# Redesigning a nanobody against a Crp-like domain

Our target was a Crp-like helix-turn-helix domain protein from Hyphomicrobiales.

Target sequence: MHIHERLARWLLMSHDRVDGDEIILTHDFIALMLGVRRPSITTGLHLLEGKKLVRSERGRITIRDRRGLEDFAGEAYGKPEEEYSQLFGPQN

Starting nanobody, numbered sequentially: EVQLVESGGGLVQPGGSLRLSCAASGFTYRIKLSAWFRQAPGKEREFVAESFRGYPALYGASVVGRFTMSRDDSKNTVYLQMNSLRAEDTAVYYCAALVVRSSGGVDQYWGQGTLVTVSS

The two are predicted to dock like this:
Amino acid sequence: MHIHERLARWLLMSHDRVDGDEIILTHDFIALMLGVRRPSITTGLHLLEGKKLVRSERGRITIRDRRGLEDFAGEAYGKPEEEYSQLFGPQN
Amino acid sequence: EVQLVESGGGLVQPGGSLRLSCAASGFTYRIKLSAWFRQAPGKEREFVAESFRGYPALYGASVVGRFTMSRDDSKNTVYLQMNSLRAEDTAVYYCAALVVRSSGGVDQYWGQGTLVTVSS
């Protein structure tokens, strides 16, 4: 699984659990979770911003085009998220 | 708040196996992601495995095929089964938990770590 597709998958999974389109995560934490150096996350977010899929600010990532982000993630995001969505209700 | 305690580390020969545990207490029902990381002396902390609730586990490239993550919700405990251990797996292993709030906020919790030494 390519690192930028993994980044997209991570953002989609987080987006599934929030009420809006904003995800409050640092680039350092995302880099740690994906097993890469921080510049790789910054580069990946710039790529996704260039495709108008997200907006990345310090400590905040906003999902702009959910469907486009799903297409970018490809098979890295799919069946488990679909199953989760069917079970997803009000969560604390 | 959430508190995490790792256990199960120790000395093992190359090719051997260990099972690490991460017991959670506190508001554990809010945990959406559990993960393992490791840090060898003088190196940066490295991703090992993650389990996002409702999704298949993912593994770091250096451990895929050898390590397996599992969970026992009745005990609020996640496990890391480590097989075919190598010297380069020597590290302090940390578990982490992530609480994703509906507001978009994300809280991180970390255990104190458990030492795994793989040596002849």

Every structure and outcome here was computed, and none was verified by experiment.

## Lys32Val + Phe52Trp + Leu58Arg + Gln108Leu

The predicted effect of Lys32Val + Phe52Trp + Leu58Arg + Gln108Leu was improved binding, and all four were kept. In CDR2, the larger Trp52 retained target Trp10, Met13 and Arg17 and added Ser14. Position 58 left target Arg9 to meet Tyr84 and hydrogen-bond to the Met33 backbone. Val32 in CDR1 and Leu108 in CDR3 kept their partners. The pose also shifted, and no single change could be credited.

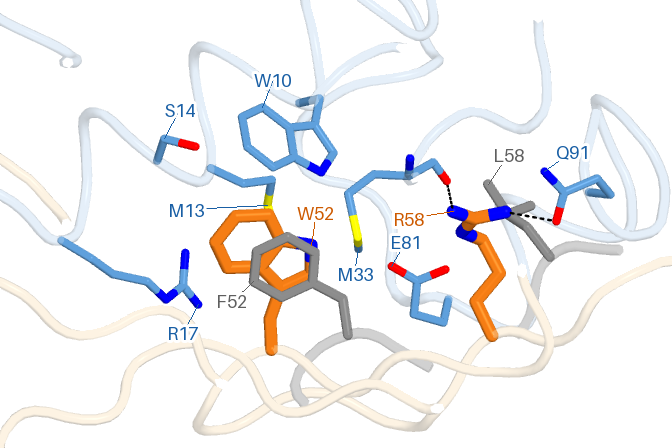
Phe52Trp and Leu58Arg near target Trp10, Met13, Arg17 and Met33, with old side chains gray, new ones orange and target residues blue. Throughout, dashed lines are the polar contacts of just the one model drawn; the discussion ignores those that don't recur across predictions.

## Leu98Glu

With Leu98Glu, the nanobody was predicted to rank below the best design so far. This CDR3 leucine had rested against target Trp10, Leu25 and Phe29, and glutamate lost Phe29. A charge was probably costly among such nonpolar neighbors.

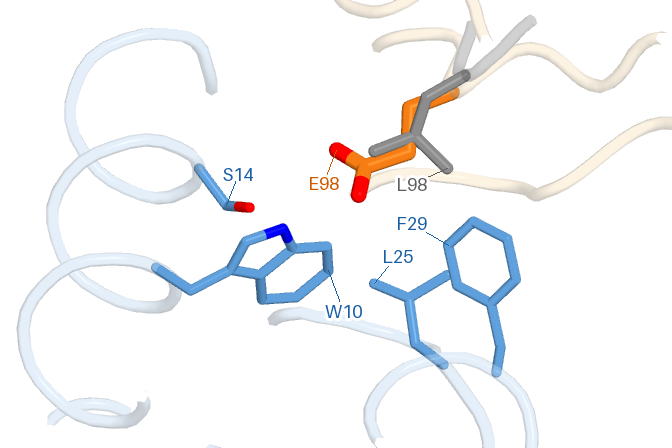
Leu98Glu among target Trp10, Ser14, Leu25 and Phe29.

## Arg58Gln + Leu108Trp

For Arg58Gln + Leu108Trp, modelled binding deteriorated. Gln58 gave up target Met33 and Tyr84 and only grazed Arg9. Trp108 stayed on target Phe29, its extra bulk finding no new partner.

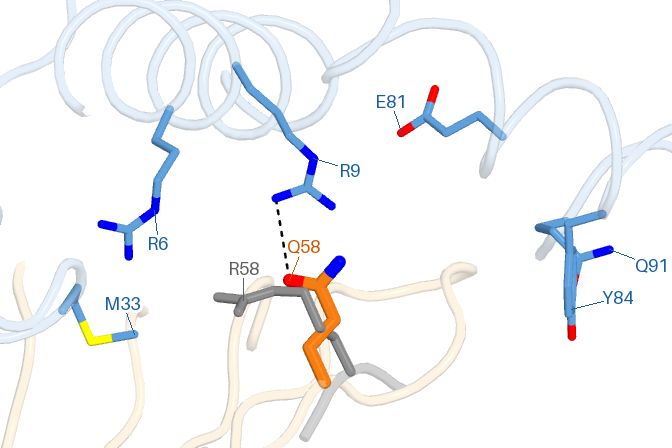
Arg58Gln with target Arg6, Arg9, Met33 and Tyr84.

## Tyr55Phe + Gly105Tyr

The computed effect of Tyr55Phe + Gly105Tyr was neutral, and neither was kept. In CDR2, Phe55 added target Arg17 and Glu81 to its Met13 contact, while Tyr105 in CDR3 reached target Ile24. These extra contacts brought no evident benefit.

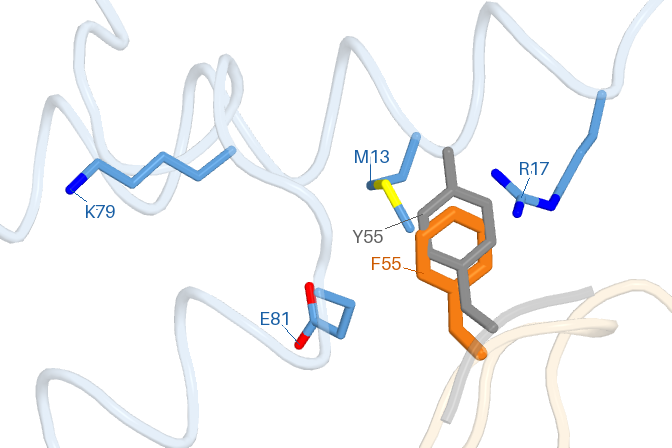
Tyr55Phe beside target Met13, Arg17 and Glu81.

## Trp52Val + Arg58Ile

With Trp52Val + Arg58Ile, predicted binding fell far below the best design so far. The nanobody could not be placed reliably, so its new contacts were unknown. Losing both a broad ring and a hydrogen-bond donor may have unseated CDR2.

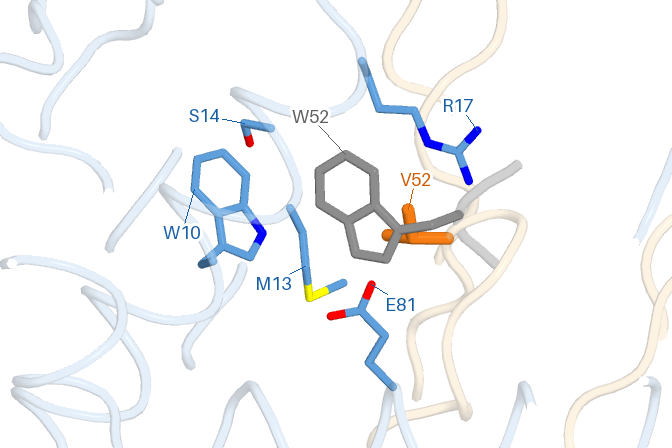
Trp52Val with target Trp10, Met13, Ser14 and Arg17.

## Gly105Ser + Val106Ala

For Gly105Ser + Val106Ala, expected binding improved, and both were carried forward. The local contacts did not explain why: Ser105 only brushed the target, and Ala106 lost valine's packing against target Val18 and Leu25. Over in CDR1, however, Arg30 gained a salt bridge to target Asp19 and a hydrogen bond to the Arg17 backbone, which may have helped.

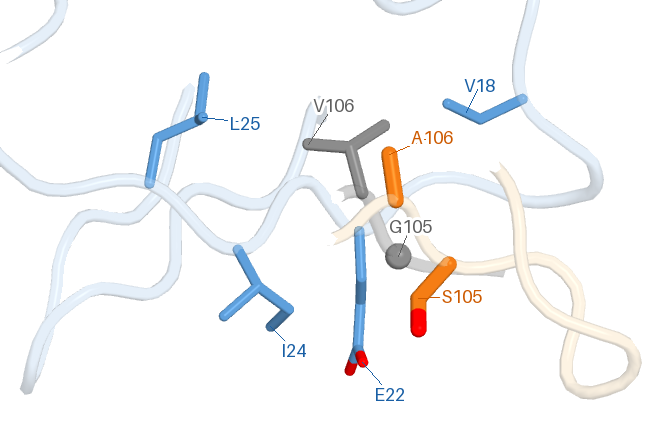
Gly105Ser and Val106Ala near target Val18, Glu22, Ile24 and Leu25.

## Leu33Ile + Arg58Ser + Leu98Ser + Asp107Gln

The effect of Leu33Ile + Arg58Ser + Leu98Ser + Asp107Gln was a reduction in predicted binding. In CDR1, Leu33 had spanned target Trp10, Phe29 and Met33, whereas the differently branched isoleucine reached only Met33. Ser58 lost the hydrogen bond to target Met33. Positions 98 and 107 made only glancing contact before and after, so the first two changes were likelier causes.

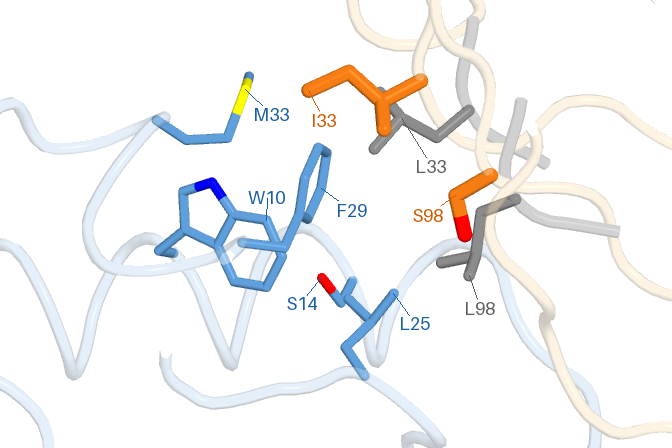
Leu33Ile and Leu98Ser among target Trp10, Leu25, Phe29 and Met33.

## Gly104Ser

With Gly104Ser, the nanobody was expected to bind less well than the best design so far. This CDR3 glycine had made a backbone hydrogen bond with target Asp19. Serine lost it and merely skimmed Gly20 and Glu22, perhaps because this version of the loop accommodated a side chain poorly.

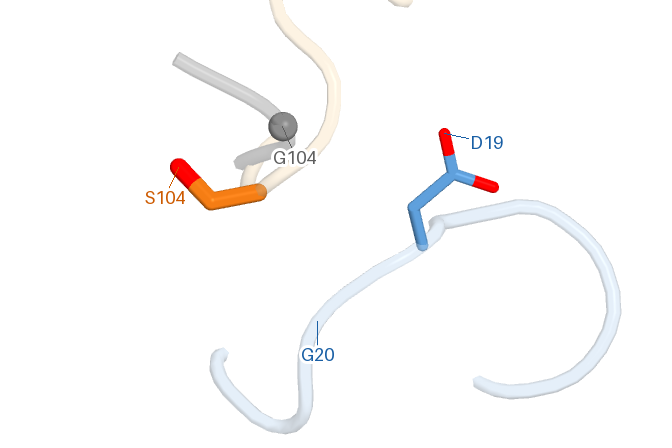
Gly104Ser beside target Asp19 and Gly20.

## Asp107Ile

For Asp107Ile, modelled binding improved, and the change stayed. Aspartate had hardly reached target Ile24, but isoleucine settled against it, a natural pairing of hydrophobic side chains. The rest of CDR3 seemed to follow: Leu98 met target Ile23, while Gly104 and Ser105 gained hydrogen bonds to target Gly20 and Glu22, respectively.

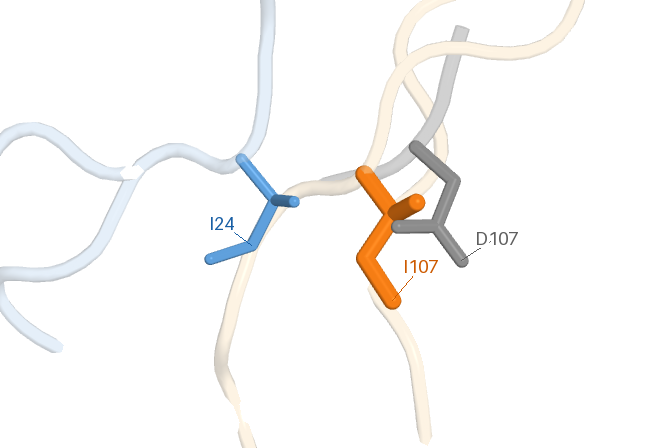
Asp107Ile beside target Ile24.

## Arg53Tyr + Arg58Met

The predicted effect of Arg53Tyr + Arg58Met was a large reduction in binding. Position 53 in CDR2 kept its backbone hydrogen bond to target Arg17. Met58 lay against target Glu81 and Tyr84 but could not replace arginine's hydrogen bonds to the Met33 and Phe88 backbones. Binder Arg30 also lost its salt bridge, so several polar losses may have added up.

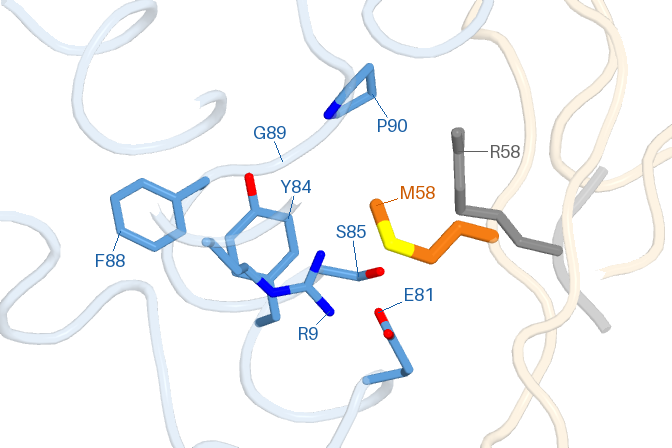
Arg58Met near target Glu81, Tyr84 and Phe88.

## Ser34Ala + Gly104Ser

With Ser34Ala + Gly104Ser, the variant was predicted to outrank the best design so far, and replaced it. This time Ser104 leaned on target Asp19, losing the backbone bond there but keeping the one to Gly20. Position 34 in CDR1 had no lasting target contact either way, though neighboring Leu33 regained target Trp10. Serine had hurt on its own earlier, so either Ala34 outweighed it or the loop, now carrying Ile107, suited it better.

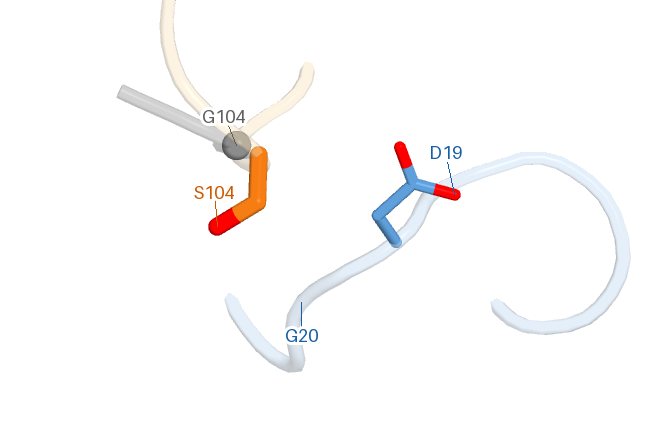
Gly104Ser with target Asp19 and Gly20.

## Glu50Val + Trp52Ala + Arg53Gln + Ile107Val

For Glu50Val + Trp52Ala + Arg53Gln + Ile107Val, computed binding deteriorated sharply. Ala52 picked up target Tyr84 but lost Trp10, Ser14 and Arg17. The other three positions retained their partners, which pointed to the missing ring without proving it responsible.

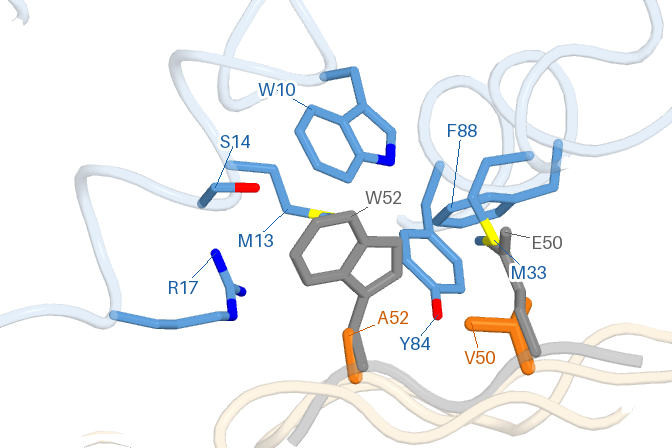
Trp52Ala and Glu50Val near target Trp10, Met13, Met33 and Tyr84.

## Leu33Lys + Trp52Tyr + Arg58Ile + Ser105Thr

The effect of Leu33Lys + Trp52Tyr + Arg58Ile + Ser105Thr was a steep drop in predicted binding. No trustworthy arrangement of the complex emerged. Plausibly, lysine was a poor match for target Trp10, Phe29 and Met33, compounded by a smaller ring at binder position 52 and the loss of Arg58.

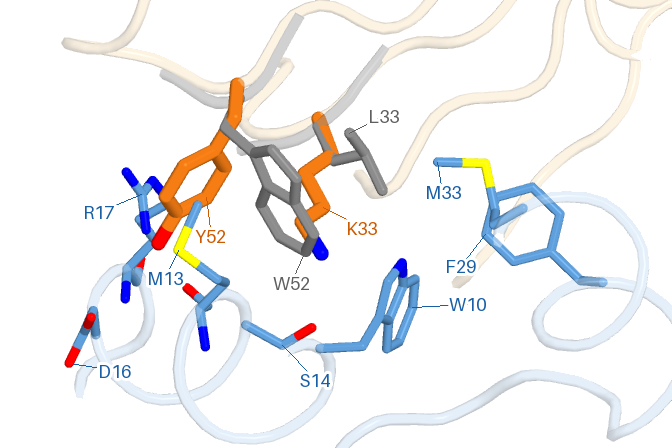
Trp52Tyr and Leu33Lys, laid onto the earlier design's pose, with target Trp10, Met13, Phe29 and Met33.

## Tyr55Lys + Leu108Ile

With Tyr55Lys + Leu108Ile, modelled binding ranked below the best design so far. Tyr55 had covered target Met13, Glu81 and Tyr84, while lysine kept only Glu81. Ile108 still touched target Leu25 and Phe29 but lost its backbone hydrogen bond with Ile24. Either loss could have mattered.

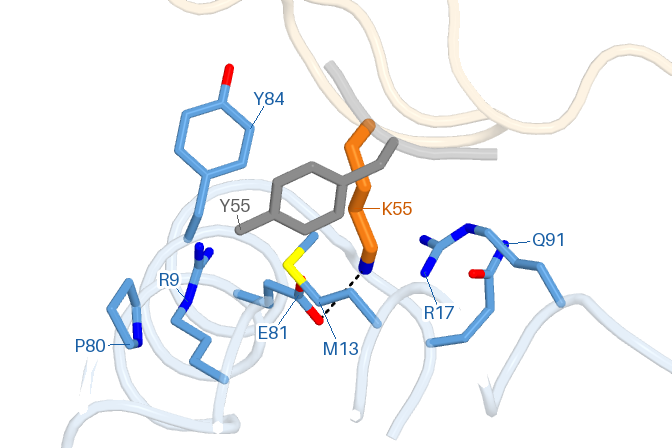
Tyr55Lys near target Met13, Glu81 and Tyr84.

## Ser104Arg

For Ser104Arg, expected binding was essentially unchanged, so serine stayed. Arginine preserved the contacts with target Asp19 and Gly20 and added a hydrogen bond to the Asp19 backbone. The cost of ordering a long side chain may have offset that gain.

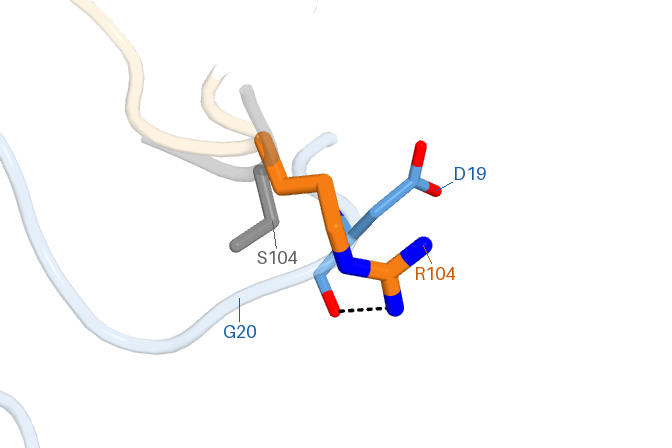
Ser104Arg beside target Asp19 and Gly20.

## Trp52Gly + Val100Ile

The computed effect of Trp52Gly + Val100Ile was a severe reduction in binding. Gly52 retained only a faint touch on target Arg17, and binder Leu33 lost its hydrophobic contacts too, suggesting that the ring had helped seat CDR1. Closer packing of Ile100, in CDR3, against target Val18 did not compensate.

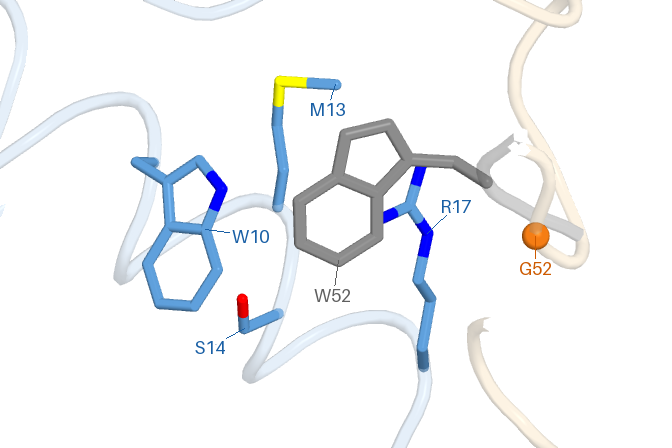
Trp52Gly with target Trp10, Met13, Ser14 and Arg17.

## The final design and what this target wanted

The best design overall carried Lys32Val + Ser34Ala + Phe52Trp + Leu58Arg + Gly104Ser + Gly105Ser + Val106Ala + Asp107Ile + Gln108Leu. It was predicted to bind far better than the start, with a confidently modelled interface.

Final sequence: EVQLVESGGGLVQPGGSLRLSCAASGFTYRIVLAAWFRQAPGKEREFVAESWRGYPARYGASVVGRFTMSRDDSKNTVYLQMNSLRAEDTAVYYCAALVVRSSSSAILYWGQGTLVTVSS

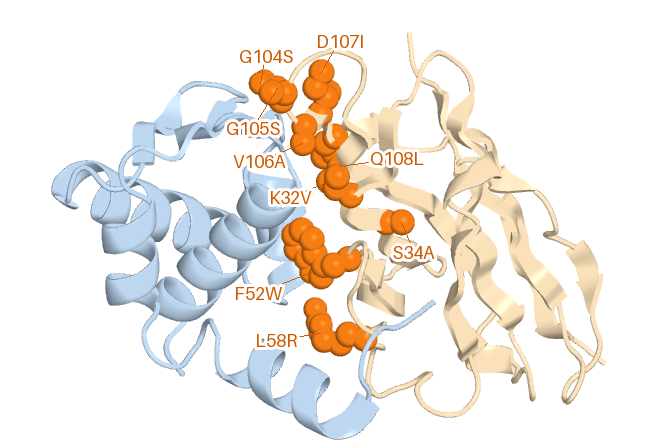
The final complex, with the target pale blue, the binder pale orange and changed side chains as orange spheres.

So what did the predictions favor? First, in CDR2, they favored tryptophan at 52, across target Trp10, Met13, Ser14 and Arg17, and arginine at 58, donating a hydrogen bond to the target's Met33 backbone. Every variant replacing either fared worse, though always alongside other changes. An aromatic ring also seemed to suit position 55.

Second, they favored nonpolar cover for target Leu25, Phe29, Leu32 and Met33, supplied by binder leucines 33, 98 and 108 and framework aromatics Phe37, Phe47 and Trp110.

Third, they favored hydrophobic isoleucine at 107 against target Ile24, the only gain traced to a single change. Around it, the CDR3 backbone hydrogen-bonded to target Gly20, Glu22 and Ile24, while position 104 accepted serine or arginine in the final loop.

The predictions argued against shrinking Trp52, replacing Arg58, or putting charge at 98 and probably 33. They also showed that an added contact need not make a better design.